A protein surface that mixes hydrocarbon with charge poses a chemical problem: a binder has to cover the greasy parts without leaving polar groups cut off from water and short of partners. This site on the HTH-type transcriptional repressor YvoA, from Eubacteriales, offered such a mixture, with leucines, isoleucines and prolines among polar and charged residues on helices and loops. The binder was a nanobody. All structures and binding effects described here were predicted by computation, not measured.

Target sequence: MIILDYQDRRPIYEQITEKFRTLIYQGALPAGSRLPSVRQLAMELSINPNTIQRAYMTLEQEGLIYPVKGKGNFVAETQQIQEKSKEDFRKEFLELVRRGINTGMTEEELMTLVQKGYEEEQR

Starting nanobody: EVQLVESGGGLVQPGRSLTLSCAASGFDVKEAAMGWYRQAPGKQRELVAAILIALIYIADSVKGRFTISRDNAKNSIYLQMNSLRPEDTALYYCAALVDLDSPKFYWGQGTQVTVSS

This is the structural model for those sequences.
Amino acid sequence: MIILDYQDRRPIYEQITEKFRTLIYQGALPAGSRLPSVRQLAMELSINPNTIQRAYMTLEQEGLIYPVKGKGNFVAETQQIQEKSKEDFRKEFLELVRRGINTGMTEEELMTLVQKGYEEEQR
Amino acid sequence: EVQLVESGGGLVQPGRSLTLSCAASGFDVKEAAMGWYRQAPGKQRELVAAILIALIYIADSVKGRFTISRDNAKNSIYLQMNSLRPEDTALYYCAALVDLDSPKFYWGQGTQVTVSS
């Protein structure tokens, strides 16, 4: 089942959260899409509704979905998601650079690592 | 091996209907995120409709005119296109996400839909 992998040892709510995150980032669930209700998805997956609710709350806290009272949960705008993801990444990256400087890494060493990262992806 | 084969395209007059089919092999359509994309000459490929579990998405530009469905017995998805307009002219692609742990879109070769007088 695309949403759940019974061989995965992670908690079910984490698996559901990650699978929806991937669907949203890959564009398979476009901005403005309505997610299934907690009850509907719980029935489809044969799991406790509280598990789905926890996953949806996590996605909401991450800014990937938003609730509309009386209508359900919806996927946030793709541009807004990308902008927030880049801003979060920027903050984390700058903190990592600061730690590297404190460890004694030079600017050239850090830039070389960035280039290596791009070369390894080759996309 | 994952394969997607589209069919049902053609030349039609404005206001007419077409049904596109996508036959899948190498995975079960019931367990994948499936969709129809279209690309007009000189334009970006755009998502038209998608189906996953009980979720259905239809793009605003075709809402009320297009519907997507799934037939698990034939391992196929369909795009019903009603009230076709010249701006619906495009190459229509079937697409699938089968494994979200290693996400990769699989694409068919496309089927041409041309709406002209």

Numbering is sequential along each chain and follows no antibody scheme. Initially, the nanobody's CDR2 loop spanned target residues including Leu23, Pro30, Pro36 and Glu44, while CDR3 lay against the target helix carrying Lys19, Thr22 and Gln26. Each trial modified the working design, the best so far, and was compared with it.

The first trial changed leucine 97 to glutamine in CDR3, and the variant ranked worse. Leu97 had rested against the target's Gln26. A polar amide may have been a poor substitute for that hydrocarbon surface, but the variant could not be placed reliably, so its contacts were unknown.

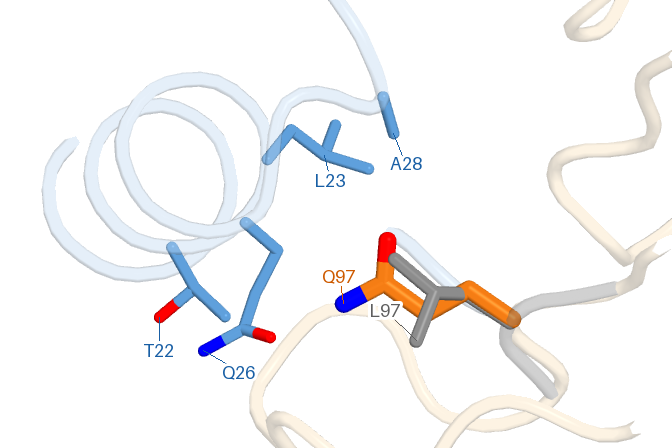
Leucine 97 to glutamine, overlaid on the earlier pose, with the old side chain gray, the new one orange and target residues Thr22, Leu23, Gln26 and Ala28 blue. Only one of the repeated predictions is pictured each time, with dashes for its possible hydrogen bonds; only those that persist from model to model count as bonds in the text.

Changing glutamate 31 to isoleucine in CDR1 left the ranking about the same. The glutamate had only grazed the target's Met1 and Ile2, whereas isoleucine packed against Met1 and made a backbone hydrogen bond with Ile2. CDR3 also gained contacts with Met1. These additions brought no clear predicted benefit, and the substitution was not kept.

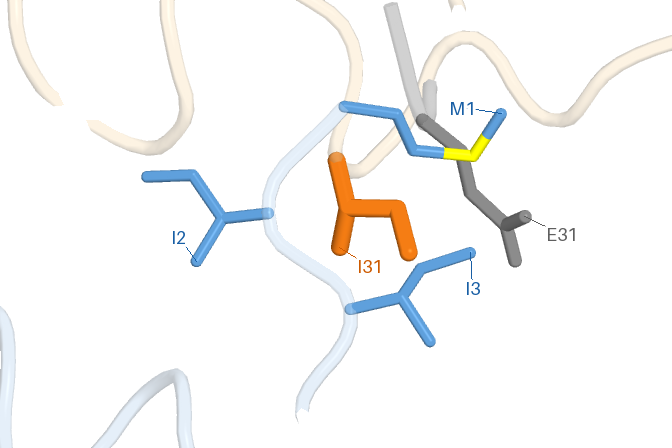
Glutamate 31 to isoleucine, beside target residues Met1, Ile2 and Ile3.

The third trial combined leucine 55 to glutamine, tyrosine 57 to tryptophan, leucine 97 to methionine and proline 103 to alanine, and came out behind in the prediction. In CDR2, Leu55 had covered the target's Leu29, Leu35 and Pro36, and Tyr57 its Pro30. Both CDR3 residues had touched target Gln26. Disrupted packing was plausible, but no dependable pose emerged and no single substitution could be blamed.

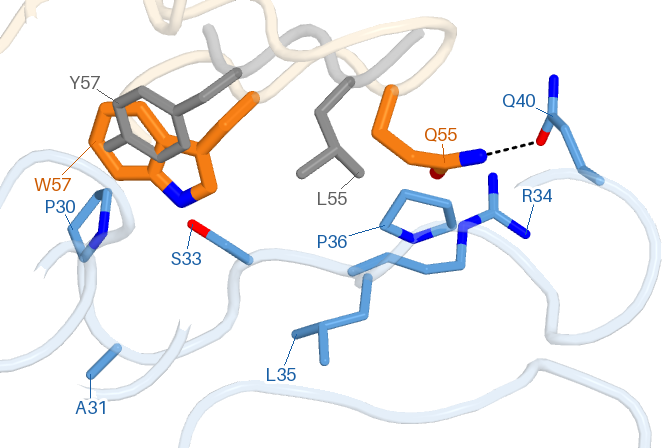
Leucine 55 to glutamine and tyrosine 57 to tryptophan, near target residues Pro30, Leu35 and Pro36.

Alanine 54 to leucine, leucine 97 to serine, leucine 100 to isoleucine and aspartate 101 to tryptophan together made a poorer predicted binder. Ala54 had touched the target's Gln40, Leu100 had nestled among its Ile2, Lys19, Thr22 and Leu23, and Asp101 had formed a salt bridge with Lys19. Tryptophan could not supply that charge, though with the new pose uncertain this was only one possible cause. The starting nanobody remained the working design.

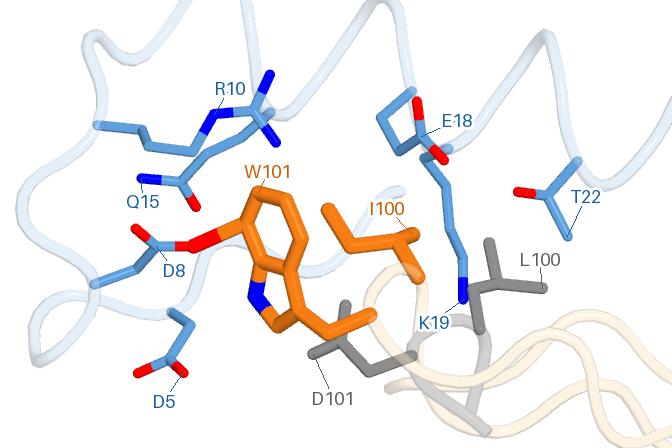
Leucine 100 to isoleucine and aspartate 101 to tryptophan, near target residues Asp5, Lys19 and Thr22.

Next came aspartate 28 to threonine, alanine 54 to serine, leucine 55 to tyrosine and phenylalanine 105 to arginine, a set that ranked better. Tyr55 lay against the target's Leu29, Arg34 and Pro36 and hydrogen-bonded to Ser33, something leucine's side chain could not do. In CDR3, Arg105 replaced packing against target Gln26 with a hydrogen bond to its backbone. Ser54 only brushed the target's Gln40 and Glu44, and binder position 28 had no consistent contact before or after. The added hydrogen bonds may have helped, but the credit belonged to the group, and all four substitutions were carried forward.

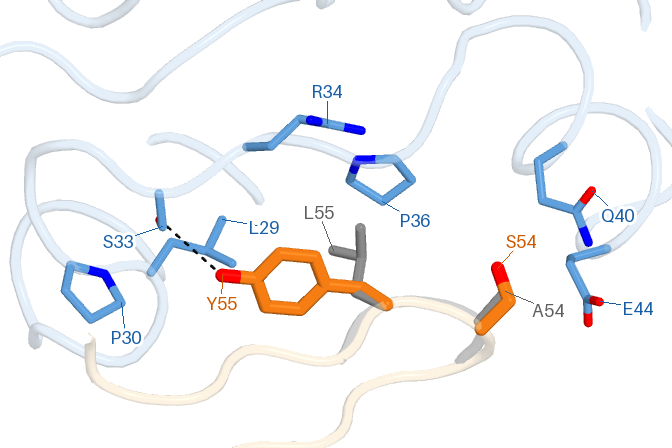
Leucine 55 to tyrosine and alanine 54 to serine, with the old binder overlaid on the new pose, near target residues Leu29, Ser33, Pro36 and Gln40.

With isoleucine 53 to leucine, serine 54 to alanine, tyrosine 55 to leucine and arginine 105 to tyrosine, the design ranked far worse. Ile53 had packed against the target's Ile3 and Glu44, while Tyr55 and Arg105 had bonded to its Ser33 and Gln26. Removing those newly acquired partners might explain the drop, although there was no trustworthy pose to inspect.

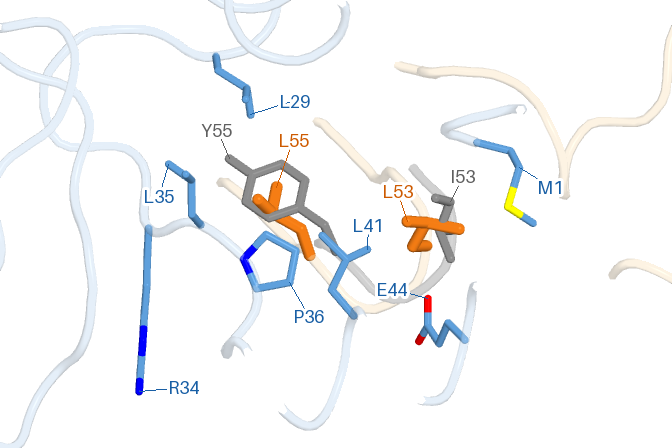
Tyrosine 55 to leucine and isoleucine 53 to leucine, near target residues Leu29, Pro36, Leu41 and Glu44.

The seventh trial made the substitutions alanine 33 to glutamate, leucine 52 to valine, leucine 100 to threonine and arginine 105 to asparagine, and came out far behind in the prediction. Binder residues Ala33, Leu52 and Leu100 had all bordered the target's Leu23. Surrounding that leucine with a charge and shorter side chains probably suited it poorly, but the variant's position on the target was unresolved.

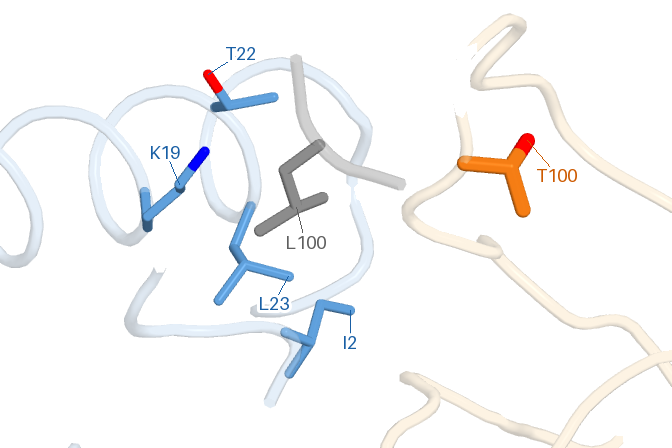
Leucine 100 to threonine, overlaid on the earlier pose, with target residues Ile2, Lys19, Thr22 and Leu23.

Tried alone, isoleucine 53 to leucine gave a better predicted binder. Isoleucine's packing against the target's Ile3 and Glu44 gave way to light contact with Ile3, Leu41, Glu44 and Leu45, and the binder's Ser54 gained a backbone hydrogen bond to Glu44. Moving the side chain's branch point away from the backbone may have let CDR2 settle more comfortably. Leu53 joined the working design, showing that the losing combination in trial six had contained a substitution that was useful by itself.

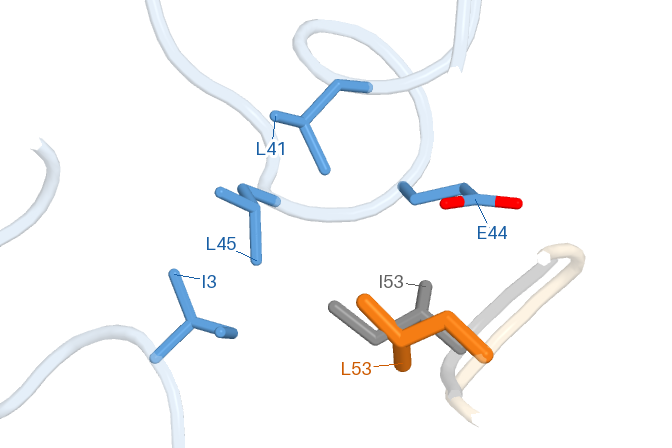
Isoleucine 53 to leucine, among target residues Ile3, Leu41, Glu44 and Leu45.

Alanine 33 to tryptophan, in CDR1, ranked far better. Alanine had scarcely reached the target's Ile2 and Leu23. Tryptophan packed against Leu23 and Ala28 and hydrogen-bonded to the Ala28 backbone, while the binder's Leu52 lost its contact with Leu23. An indole offers both a broad nonpolar face and a hydrogen bond donor, and here it seemed to fill space that alanine had left vacant. Trp33 was kept.

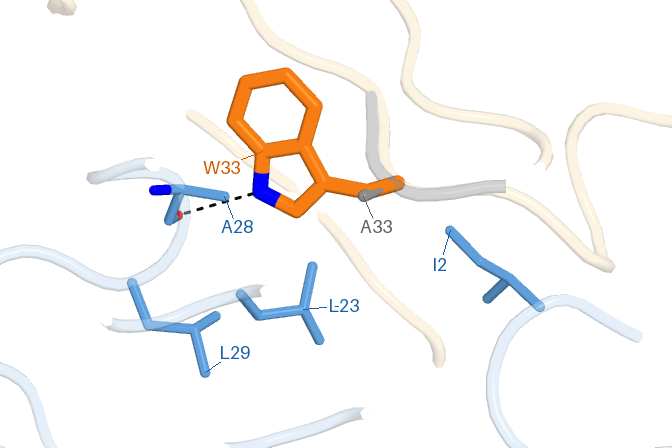
Alanine 33 to tryptophan, with the old binder overlaid on the new pose, beside target residues Ile2, Leu23, Ala28 and Leu29.

Changing tyrosine 57 to glutamine produced a much poorer predicted binder. The ring had rested on the target's Pro30, a common pairing for aromatic side chains. Glutamine instead hydrogen-bonded to target Ser33, and the binder's Tyr55 lost both its own bond to Ser33 and its packing against Leu29. The new hydrogen bond apparently could not repay the lost ring contact and the disturbance nearby.

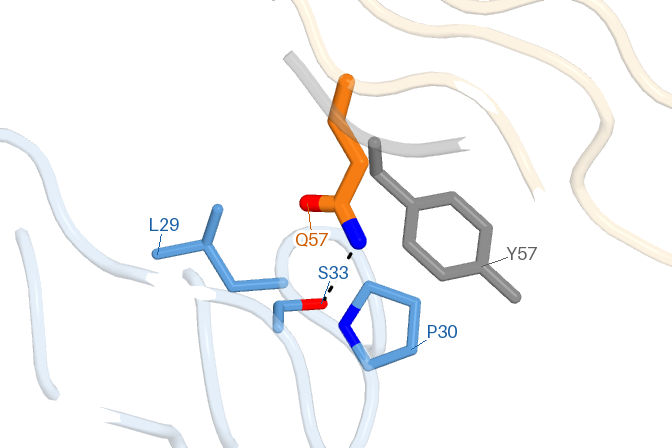
Tyrosine 57 to glutamine, with target residues Leu29, Pro30 and Ser33.

Glutamate 31 to tyrosine came out about level in the prediction. By this stage Glu31 already packed against the target's Met1 and shared a backbone hydrogen bond with Ile2, and tyrosine did likewise. Elsewhere, gains such as binder Phe27 against Met1 were accompanied by losses, including the salt bridge from Asp101 to target Lys19. Glutamate stayed.

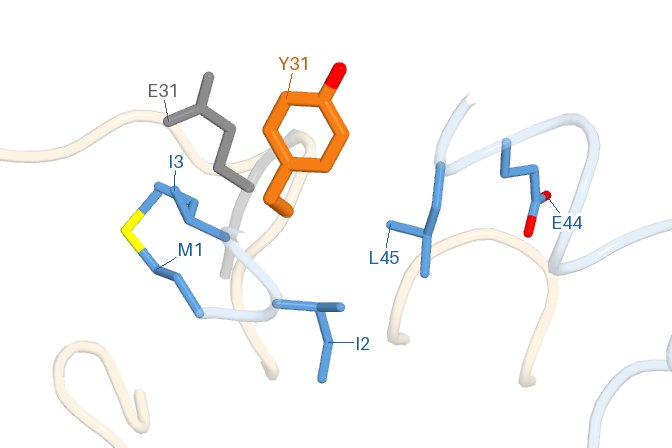
Glutamate 31 to tyrosine, near target residues Met1, Ile2 and Ile3.

The twelfth trial brought together tryptophan 33 to alanine, serine 54 to alanine, proline 103 to arginine and arginine 105 to tryptophan, and ranked far worse. Ala33 only skimmed the target's Leu23 and Ala28, and Ala54 lacked serine's side-chain hydrogen bond to target Glu44. Arg103 retained proline's partners, and Trp105 packed against the target's Gln26 and Ala28. Given trial nine, losing Trp33 was a likely contributor, though it was not isolated here.

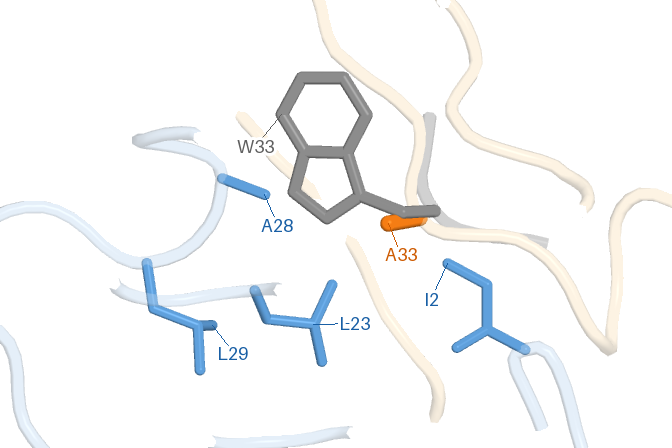
Tryptophan 33 to alanine, beside target residues Ile2, Leu23, Ala28 and Leu29.

Tyrosine 55 to arginine came out behind in the prediction. Arginine packed along the target's Arg34, Leu35 and Pro36, but gave up tyrosine's contact with Leu29 and hydrogen bond to Ser33. It also placed a positive charge near that of Arg34, so repulsion may have added to the cost.

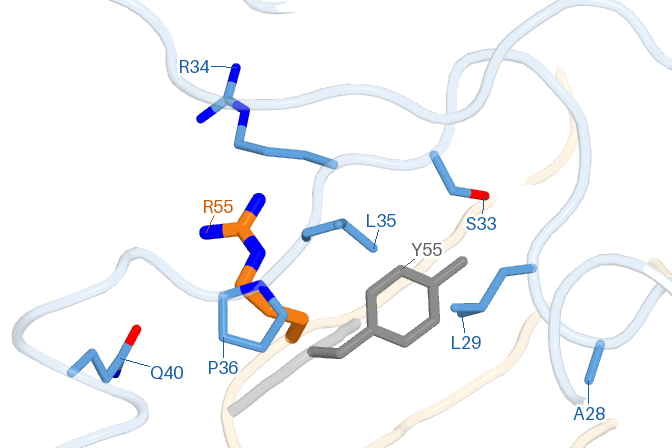
Tyrosine 55 to arginine, near target residues Leu29, Ser33, Arg34 and Pro36.

Leucine 53 to isoleucine, serine 54 to alanine, tyrosine 55 to leucine and arginine 105 to phenylalanine, all returns to starting residues, made a far poorer predicted binder. Each still packed against the target, but the hydrogen bonds to its Glu44, Ser33 and Gln26 disappeared. Trp33 was present throughout, so these positions mattered collectively even with the tryptophan in place, perhaps through their polar contacts.

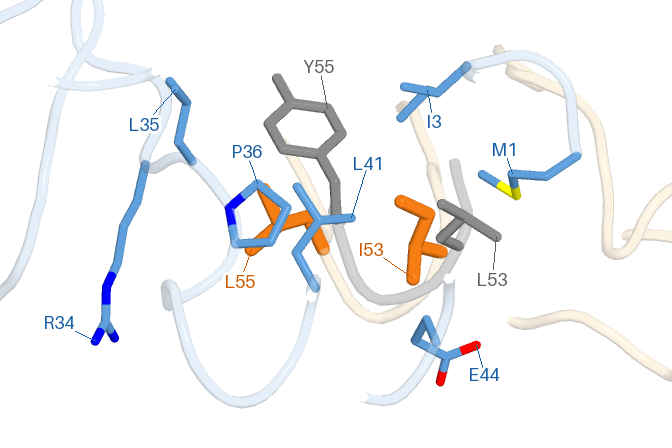
Tyrosine 55 to leucine and leucine 53 to isoleucine, with target residues Ile3, Leu35, Pro36 and Glu44.

In CDR3, valine 98 to glutamate ranked worse. Valine had lightly touched the target's Ile2, and glutamate just reached Met1. Packing shifted elsewhere in both directions, with binder Pro103 losing target Thr22 and binder Leu53 gaining target Glu44 and Leu45. The contacts offered no clear explanation.

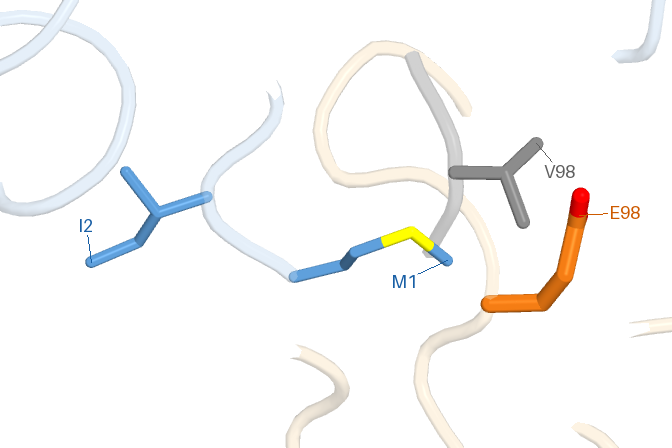
Valine 98 to glutamate, beside target residues Met1 and Ile2.

Changing tyrosine 55 to lysine put the design far behind in the prediction. Like arginine, lysine brought a positive charge close to the target's Arg34, and of tyrosine's packing partners it kept only Pro36. The binder's Ser54 also lost its packing against Gln40 and its backbone bond to Glu44. Similar repulsion with less packing could explain why the penalty exceeded arginine's.

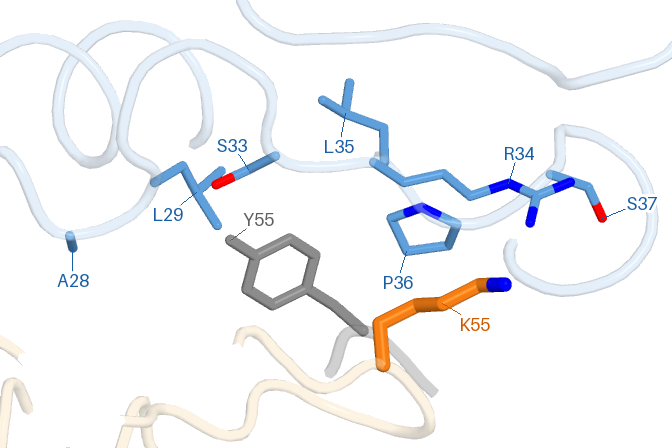
Tyrosine 55 to lysine, near target residues Leu29, Ser33, Arg34 and Pro36.

Glutamate 31 to leucine ranked about the same and was not adopted. Leucine preserved the packing against target Met1 and the backbone hydrogen bond with Ile2, which needs no particular side chain. Binder residues Leu52 and Leu53 gained packing, while Leu100 lost some and Asp101 lost its salt bridge, changes that may have offset each other.

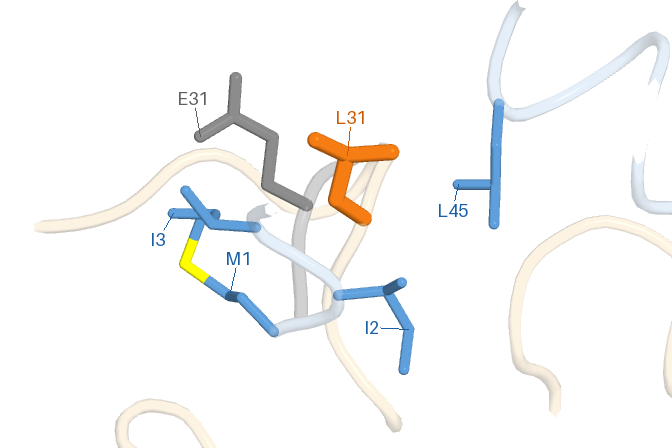
Glutamate 31 to leucine, with target residues Met1, Ile2, Ile3 and Leu45.

The best design overall was the one from trial nine, carrying Thr28, Trp33, Leu53, Ser54, Tyr55 and Arg105. It was a far better predicted binder than the starting nanobody, and its interface was modelled with confidence.

Final nanobody: EVQLVESGGGLVQPGRSLTLSCAASGFTVKEAWMGWYRQAPGKQRELVAAILLSYIYIADSVKGRFTISRDNAKNSIYLQMNSLRPEDTALYYCAALVDLDSPKRYWGQGTQVTVSS

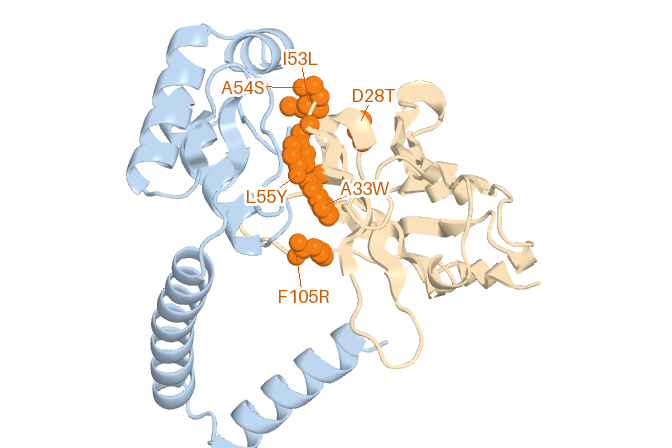
The final complex, with the target pale blue, the binder pale orange and side chains that differ from the start as orange spheres.

For this target, the predictions favored aromatic packing supported by hydrogen bonds. The clearest preferences were tryptophan at binder position 33, against the target's Leu23 and Ala28; tyrosine at 55, along the target loop from Leu29 to Pro36 and bonded to Ser33; and tyrosine at 57, over Pro30. Leucine was preferred to isoleucine at 53. Binder Ser54 and Arg105 supplied hydrogen bonds to the target's Glu44 and Gln26, while nonpolar Leu100 and Pro103 covered the helix around Thr22, although these four were only ever changed in combinations.

The predictions disfavored positive charge at binder position 55, glutamine at 57 or 97, and glutamate at 98. Position 31 accepted every side chain tried without clear benefit, and the Asp101 salt bridge could disappear without a net penalty. Extra contacts alone did not ensure a better rank: the largest predicted gain came from a side chain that both covered a hydrophobic patch and bonded to the backbone beside it.